# Designing a nanobody against a DUF4843 domain-containing protein

The target, a DUF4843 domain-containing protein from Weeksellaceae: MKNMLKYLMFFAAFFSIFSCVEDDGLPNPDYDKGSYLNFAKTEGTAGVLAGTNHFDYVIDYETIAAVSGSHDVKLVFDAANSTAVEGVDFQIVNATDNLASGENTGKFTVRVLESGMSPVAKVAKFKLQSATIPNSSFKQEFALSMSLVCNASTFVGTFDVNNGLFGAWSGQTIVQGTDPNTLILKDYIEVGYDIKLTYDPNSGNVTFTPQQTGYLHPSYGMISMKMAVNGAASKVDFCARKLTLNVNYYVSAGSFGDKVDTLTGS

The starting nanobody, numbered sequentially along its chain: ELQLVESGGGLVQAGGSLTVSCAASGFDFGDYLMHWSRQAPGKERELVATIFADGTTSYADTVKGRFTISRDNAKNTLYLQMNSLKPEDTAMYYCARREGGPRSKYYWGQGTQVTVSG

In silico complex, binder last:
Amino acid sequence: MKNMLKYLMFFAAFFSIFSCVEDDGLPNPDYDKGSYLNFAKTEGTAGVLAGTNHFDYVIDYETIAAVSGSHDVKLVFDAANSTAVEGVDFQIVNATDNLASGENTGKFTVRVLESGMSPVAKVAKFKLQSATIPNSSFKQEFALSMSLVCNASTFVGTFDVNNGLFGAWSGQTIVQGTDPNTLILKDYIEVGYDIKLTYDPNSGNVTFTPQQTGYLHPSYGMISMKMAVNGAASKVDFCARKLTLNVNYYVSAGSFGDKVDTLTGS
Amino acid sequence: ELQLVESGGGLVQAGGSLTVSCAASGFDFGDYLMHWSRQAPGKERELVATIFADGTTSYADTVKGRFTISRDNAKNTLYLQMNSLKPEDTAMYYCARREGGPRSKYYWGQGTQVTVSG
């Protein structure tokens, strides 16, 4: 009696996986009792690069053993436990996947939509369902974290400028520099005089060394620019495509003072 | 359409004073660096005075202490007050706006003549 109860307890604990799947005792003719369904991972991250409209994320699933016969597996969105909204933030490209005889892996594609994204992540949770393959007791939920990705590659292009000394203009070109974490203001003040900026990708803080603007003042000579003497930080916002420079314009004989230049993506 | 119209030039005695004006239209005047340039007969055009977008002013050495550049952004008008005038100040005086972008250029008006005699 004690040995039978011990086997029942181990059998119950081992088959607690089956308690997550409704078994009505009338198996589908295609029912595969030897295989158990789970996700390959329990979470993933989908970043949509700004300007690309969408990102297709592949969710892998598996069975413990290769299946016999052909089986349909469904990806089911768990709206109640999600912050993402189906149809607004993402689409399920294929809600049903067919697992062929002798296979034990399959996949679903979730299309994450740029139009629903911000730098603040949203989470979509999914479950697996099959009429013919029971669920295992582990990896039964997949959490997809989705957000907008903005970086130097999505930032560069054409900007409108409000320069604290020289005034306003449009058509300002910003490109990536060849050195890591750098941006180049092409012909910023004068043709032939680029301005090189260094940014911290985590904080968005911007620094730069003293550089010539190319503007030759008739009495004072070359106007140069350096970081503001007051210590105010320059910032880049890659998603907003905004660059704020706290800058000191100076000549060999003195300074025009600290100024603020604002560059806004157009 | 962008316009710069100079006025107020004329004949003045050496040691005298004169103010020239530039009426600006077709752009947001207060957002731009403005300057006065001059060109004497047979000479290249030279920068005389600059007023930056923030109101900071600067002058060529030949006019420092004698000339004052100013602007009235409410009236879209640039001024050059010229004192202690010399015969060497005789020139056509041009108002100019700096063009921004990948190539910095100046846009200027037709000019106003200043002639200093004696």
């Amino acid at each position: 009696m004690k040995n039978m109860l011990k086997y029942l307890m181990f059998f119950a604990a081992f088959f607690s996986i089956f308690s997550c799947v409704e078994d009505d005792g009338l198996p589908n003719p295609d029912y595969d009792k030897g295989s158990y369904l789970n996700f390959a991972k329990t979470e993933g991250t989908a970043g949509v690069l700004a300007g690309t409209n969408h990102f297709d994320y592949v969710i892998d699933y598996e069975t413990i053993a290769a299946v016999s016969g052909s089986h349909d597996v469904k990806l089911v969105f768990d709206a109640a436990n999600s912050t993402a909204v189906e149809g607004v933030d993402f689409q399920i490209v294929n809600a049903t996947d067919n697992l062929a005889s002798g296979e034990n892996t399959g996949k679903f594609t979730v299309r994450v939509l740029e139009s629903g994204m911000s730098p603040v992540a949203k989470v979509a949770k999914f479950k697996l369902q099959s009429a013919t393959i029971p669920n295992s007791s582990f990896k039964q939920e997949f959490a997809l974290s989705m957000s907008l990705v903005c970086n130097a590659s999505t930032f560069v292009g054409t900007f409108d400028v409000n320069n604290g000394l020289f005034g306003a203009w449009s058509g300002q070109t910003i490109v990536q520099g060849t050195d890591p974490n750098t941006l180049i203001l092409k012909d910023y003040i004068e043709v032939g005089y680029d301005i090189k900026l260094t940014y911290d990708p985590n904080s968005g803080n911007v620094t730069f060394t003293p550089q010539q603007t190319g503007y030759l003042h008739p009495s004072y000579g070359m106007i140069s620019m350096k970081m503001a003497v007051n210590g105010a930080a320059s910032k880049v916002d890659f998603c907003a495509r905004k660059l704020t420079l706290n800058v000191n314009y100076y000549v060999s004989a003195g300074s025009f003072g600290d100024k603020v230049d604002t560059l806004t993506g157009s | 359409e962008l316009q710069l119209v100079e006025s107020g030039g004329g004949l003045v005695q050496a040691g005298g004073s004169l103010t020239v004006s530039c009426a600006a239209s077709g752009f947001d005047f207060g957002d731009y660096l403005m300057h006065w340039s001059r060109q004497a007969p047979g000479k290249e055009r030279e920068l005389v005075a600059t007023i930056f977008a923030d109101g900071t002013t600067s002058y060529a050495d030949t006019v420092k202490g004698r000339f004052t550049i100013s602007r009235d952004n409410a009236k879209n008008t640039l001024y050059l007050q010229m004192n202690s005038l010399k015969p060497e100040d005789t020139a056509m005086y041009y108002c100019a706006r700096r063009e921004g972008g990948p190539r910095s250029k100046y846009y200027w008006g037709q000019g106003t003549q200043v002639t200093v005699s004696g």

All structures and outcomes here are computed predictions, and none has been confirmed by experiment.

## Y32T and L33K

In the binder's CDR1, Y32 grazes target G167 and A168, while L33 rests against target F166. Is this binder improved by Y32T with L33K?

It appears not; predicted binding worsens, and the starting design remains the running best. The mutant cannot be placed reliably. A charged lysine may suit the greasy F166 ring poorly, though losing the tyrosine could also matter.

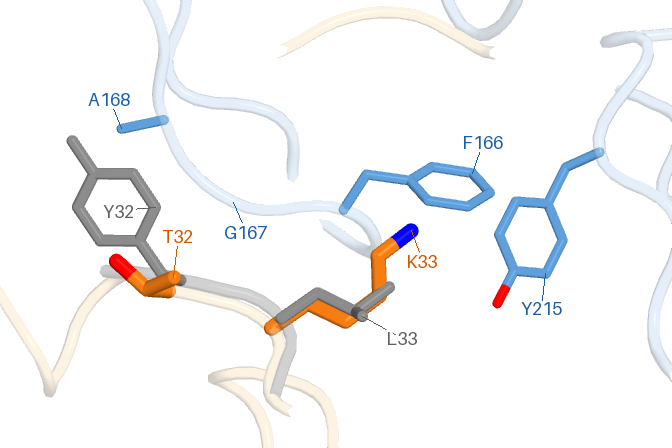
L33K and Y32T laid onto the earlier pose near target F166, G167 and A168, with old side chains gray, new ones orange and target residues blue. In every panel, a dashed line is a polar contact in that particular model; some don't hold up in repeat predictions, and the text doesn't count them.

## R98K and G101I

In CDR3, binder R98 lies against target I189, hydrogen-bonds to its backbone and forms a salt bridge with E190. Binder G101 brushes target W169 and D187. Is the R98K, G101I mutant likely to gain or lose affinity?

It is predicted to lose affinity, so neither substitution stays. Its pose is uncertain. Lysine keeps the charge but may miss arginine's hydrogen-bonding geometry, and isoleucine may crowd the loop.

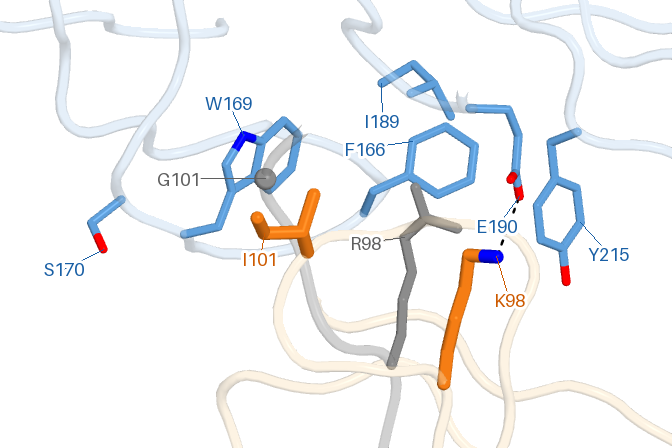
R98K and G101I with target W169, I189 and E190.

## S58N

Binder S58, in CDR2, sits against target H217 and hydrogen-bonds to it. Any binding penalty from S58N?

Yes, a predicted penalty, and serine stays. No dependable pose emerges, but since asparagine can also form hydrogen bonds, its greater size is a plausible cause.

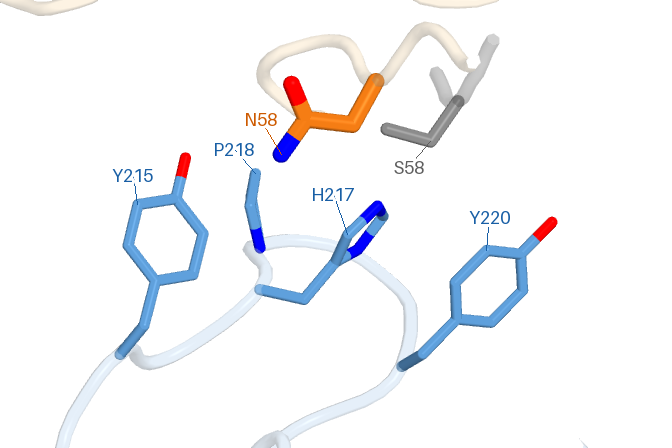
S58N with target H217, P218 and Y220.

## D54N and R103I

The binder's D54, in CDR2, forms a salt bridge with target K259, and its R103, in CDR3, just reaches target V191. Are D54N and R103I together enhancing, neutral or detrimental?

Detrimental, by prediction, and both are dropped. The new contacts are uncertain. A neutral amide would give up the charge pairing with K259, which may explain the loss, although R103I could share the blame.

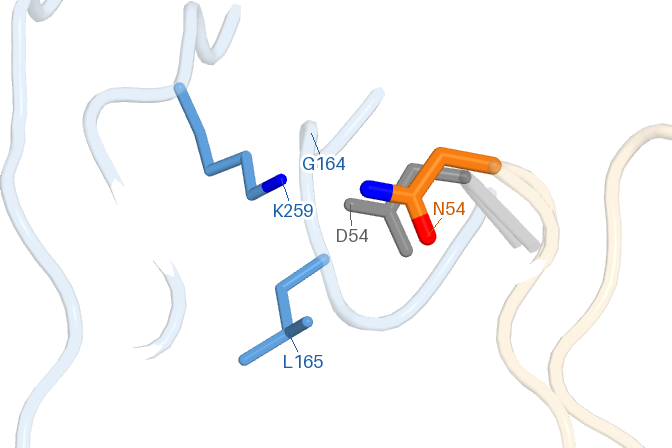
D54N laid onto the earlier pose, with target G164, L165 and K259.

## D31N, G101Y and P102F

Binder D31, in CDR1, makes a backbone-to-backbone hydrogen bond with target A168. In CDR3, G101 skims target W169 and D187, and P102 skims target G171, D187 and V191. Would swapping the running best for the D31N, G101Y, P102F mutant improve our hit?

No, it is a predicted setback, and we keep the starting design. Without a trustworthy pose, we can only suspect that aromatic rings in place of glycine and proline overfill or reshape the loop.

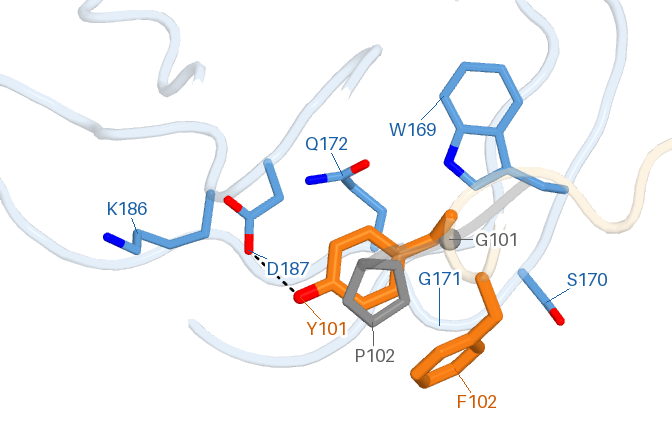
G101Y and P102F with target W169, G171 and D187.

## R103G

Binder R103 has only a glancing contact with target V191. Up, down or flat: how does R103G affect binding?

Up, as computed, and this mutant becomes the running best. G103 touches V191 just as lightly, so the contacts do not explain the gain. Perhaps glycine lets CDR3 turn more comfortably, or the long charged side chain is a burden here.

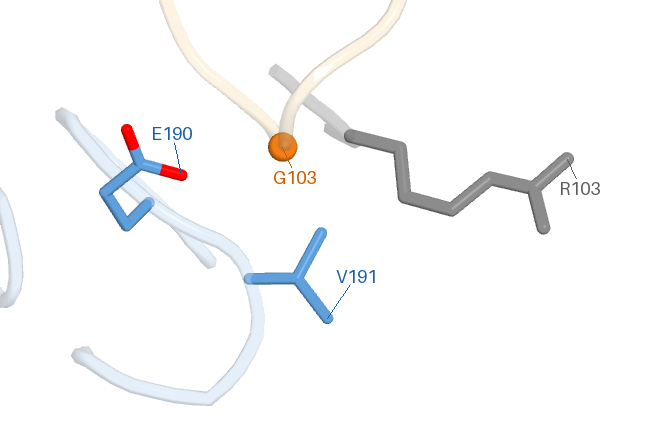
R103G with target E190 and V191.

## T56S

In CDR2, binder T56 leans on target F256. Is the binder improved by T56S?

It appears not; predicted binding hardly changes, and threonine is retained. Serine only brushes target L165 and F256, which suggests that the closer packing of threonine's methyl group is worth little.

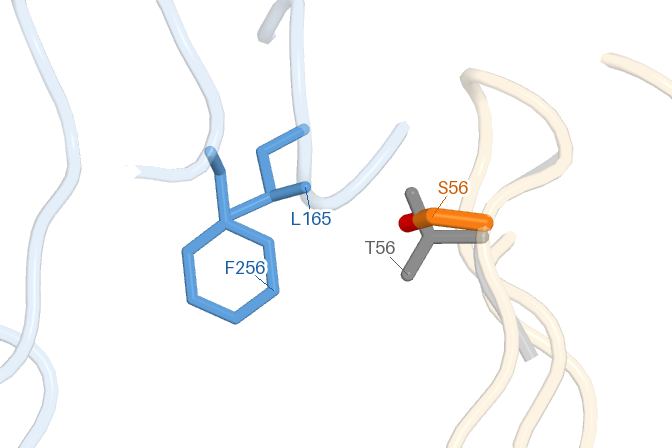
T56S with target L165 and F256.

## R98M and E99W

In the running best, R98 bonds to the target's I189 backbone, pairs with its E190 and lies against its Y215. Neighboring binder E99 grazes target A168 and W169. Should we expect R98M with E99W to gain or lose affinity?

A large loss is predicted, and the pair is discarded. The pose is unresolved. Methionine can supply neither the salt bridge nor arginine's hydrogen bond, a likely cost, but the bulky tryptophan may contribute too.

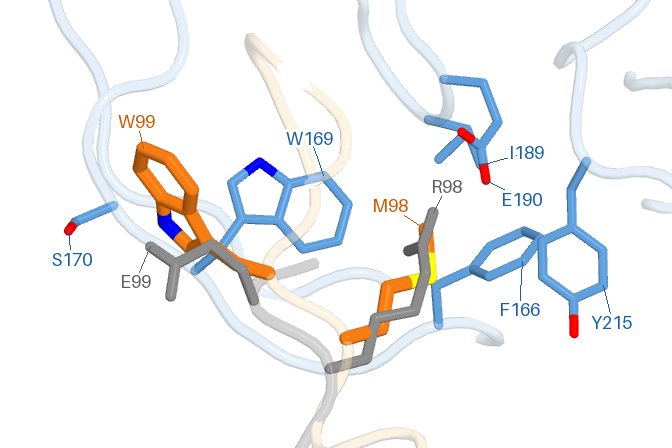
R98M and E99W with target W169, I189, E190 and Y215.

## A53T

Binder A53, in CDR2, shares a main-chain hydrogen bond with target L165. Does A53T carry any binding penalty?

Yes, a heavy one in the prediction, so alanine stays. The mutant has no reliable placement. Where two backbones approach this closely, there may be no room for a branched side chain.

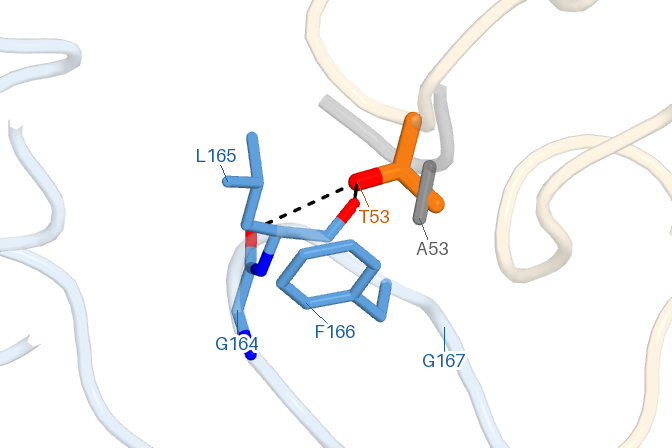
A53T with target G164, L165, F166 and G167.

## G101I

Binder G101 now lightly touches target W169, D187, Y188 and I189. How would you classify G101I alone: enhancing, neutral or detrimental?

Strongly detrimental to modelled affinity, and glycine is kept. Although the new contacts are unknown, this substitution is enough to do harm by itself. The earlier mutants carrying isoleucine or tyrosine here also lose, consistent with a need for glycine's small size or backbone freedom.

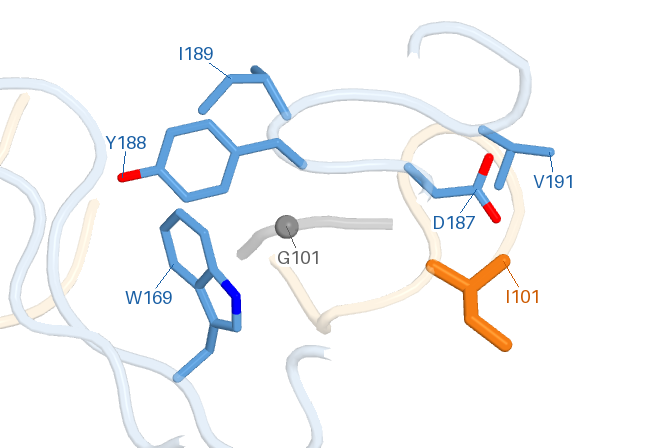
G101I laid onto the earlier pose, with target W169, D187, Y188 and I189.

## F52Y, S58T and G100D

In CDR2, binder F52 nestles among target L165, F166, Y215 and H217, and binder S58 also meets H217. In CDR3, G100 brushes target W169. Would adopting F52Y, S58T and G100D improve our hit?

No, the prediction is a severe setback, and none is adopted. No credible pose helps to separate the causes. A hydroxyl in a largely hydrophobic patch, a branch at position 58 or a charge in place of glycine could each be responsible.

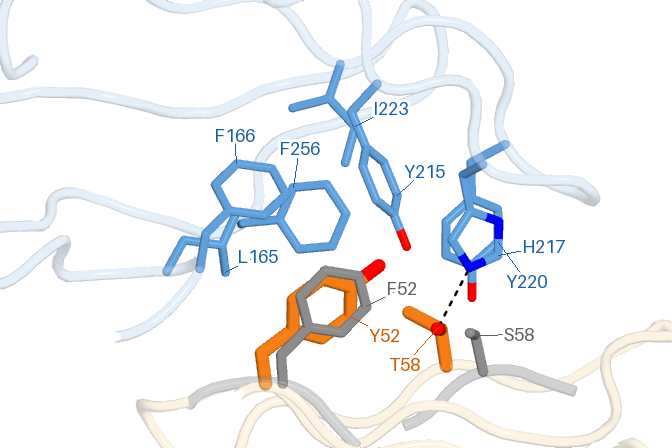
F52Y and S58T with target L165, F166, Y215 and H217.

## D28T and S58A

Binder D28, in CDR1, makes no lasting contact with the target, while S58 rests on target H217. Does binding go up, go down or stay flat with D28T and S58A?

Up, in the prediction, and both join R103G in the running best. T28 still has no stable partner, but A58 fits against target H217 and Y220. Elsewhere, binder L33 gains packing with target Y215, binder F52 reaches target I223, and framework D61 gains a backbone hydrogen bond to target S219. A small nonpolar residue may seat better against these rings, which fits the losses with asparagine and threonine, though D28T may also help.

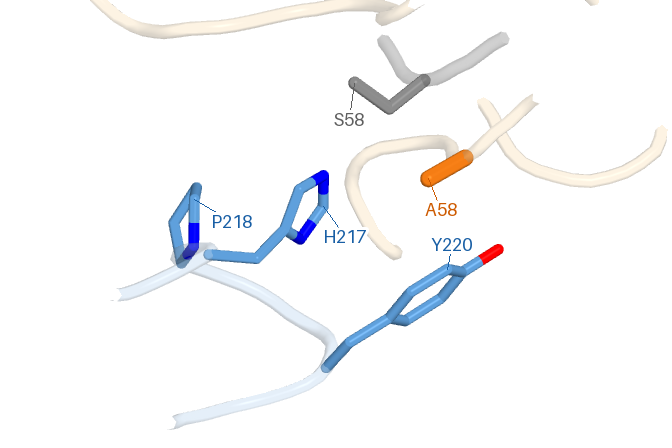
S58A with target H217, P218 and Y220.

## D31N

Binder D31 holds target A168 backbone to backbone. Is the binder improved by D31N alone?

It appears not; computed binding is about the same, and the running best stands. N31 keeps the bond, as one might expect when the side chain takes no part in it. Binder D61 loses its backbone bond to target S219 at no evident cost.

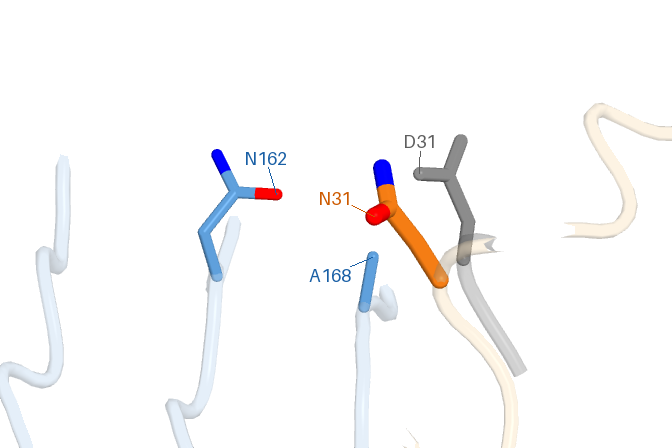
D31N with target N162 and A168.

## F29V, D31N and S104V

In the binder's CDR1, F29 has no persistent target contact and D31 bonds to target A168. In CDR3, S104 hydrogen-bonds to the backbone of target I189. Are F29V, D31N and S104V together likely to gain or lose affinity?

A gain is predicted, and all three are carried forward. V29 remains without a steady contact, N31 keeps its backbone bond, and V104 trades serine's hydrogen bond for packing against target E190. The backbone bond from binder D61 to target S219 again disappears. Since D31N alone is neutral, valine's fit against E190 is a tempting explanation, but F29V could act by reshaping CDR1.

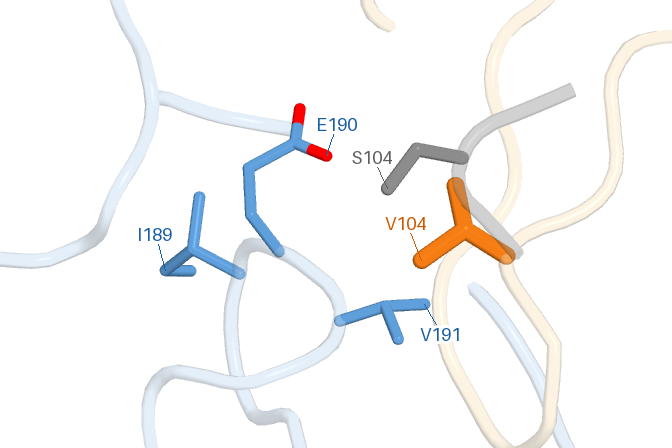
S104V with target I189, E190 and V191.

## What does this target want?

The best design overall carries D28T, F29V, D31N, S58A, R103G and S104V. It is predicted to bind far better than the start, with a confidently modelled interface.

Its sequence is: ELQLVESGGGLVQAGGSLTVSCAASGFTVGNYLMHWSRQAPGKERELVATIFADGTTAYADTVKGRFTISRDNAKNTLYLQMNSLKPEDTAMYYCARREGGPGVKYYWGQGTQVTVSG

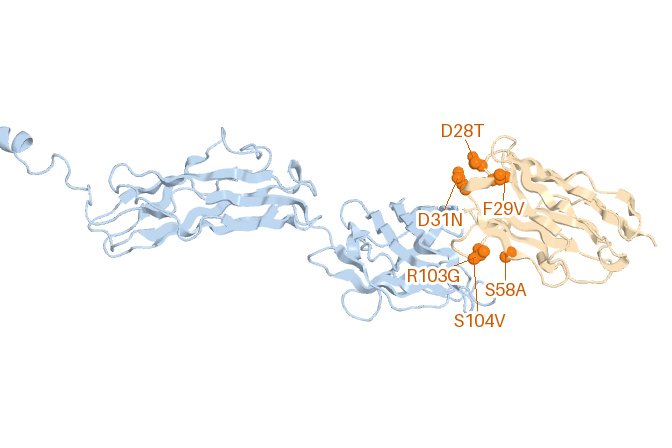
The whole final complex, with the target pale blue, the binder pale orange and side chains that differ from the start as orange spheres.

The predictions favor a hydrophobic center, with binder L33 and F52 covering the target patch of L165, F166, Y215 and I223. Beside it, binder positions 31, 33 and 53 make main-chain hydrogen bonds to target A168, F166 and L165, respectively. Position 31 accepts aspartate or asparagine, whereas 53 strongly prefers alanine to threonine.

Around this center they favor complementary charges: binder R98 against target E190, with its bond to the I189 backbone, and binder D54 against target K259. A small residue at 58, alanine in the best design, suits target H217, while binder Y59 and D61 hydrogen-bond to target S219. In CDR3, glycine is preferred at 101 and 103, with P102 against target G171 and V104 against target E190.

The clearest things to avoid are the bulkier replacements tried at 53, 58 and 101. Adding polarity at 33 or 52, or replacing D54 or R98, also looks unfavorable, though that evidence comes only from mutants with several substitutions.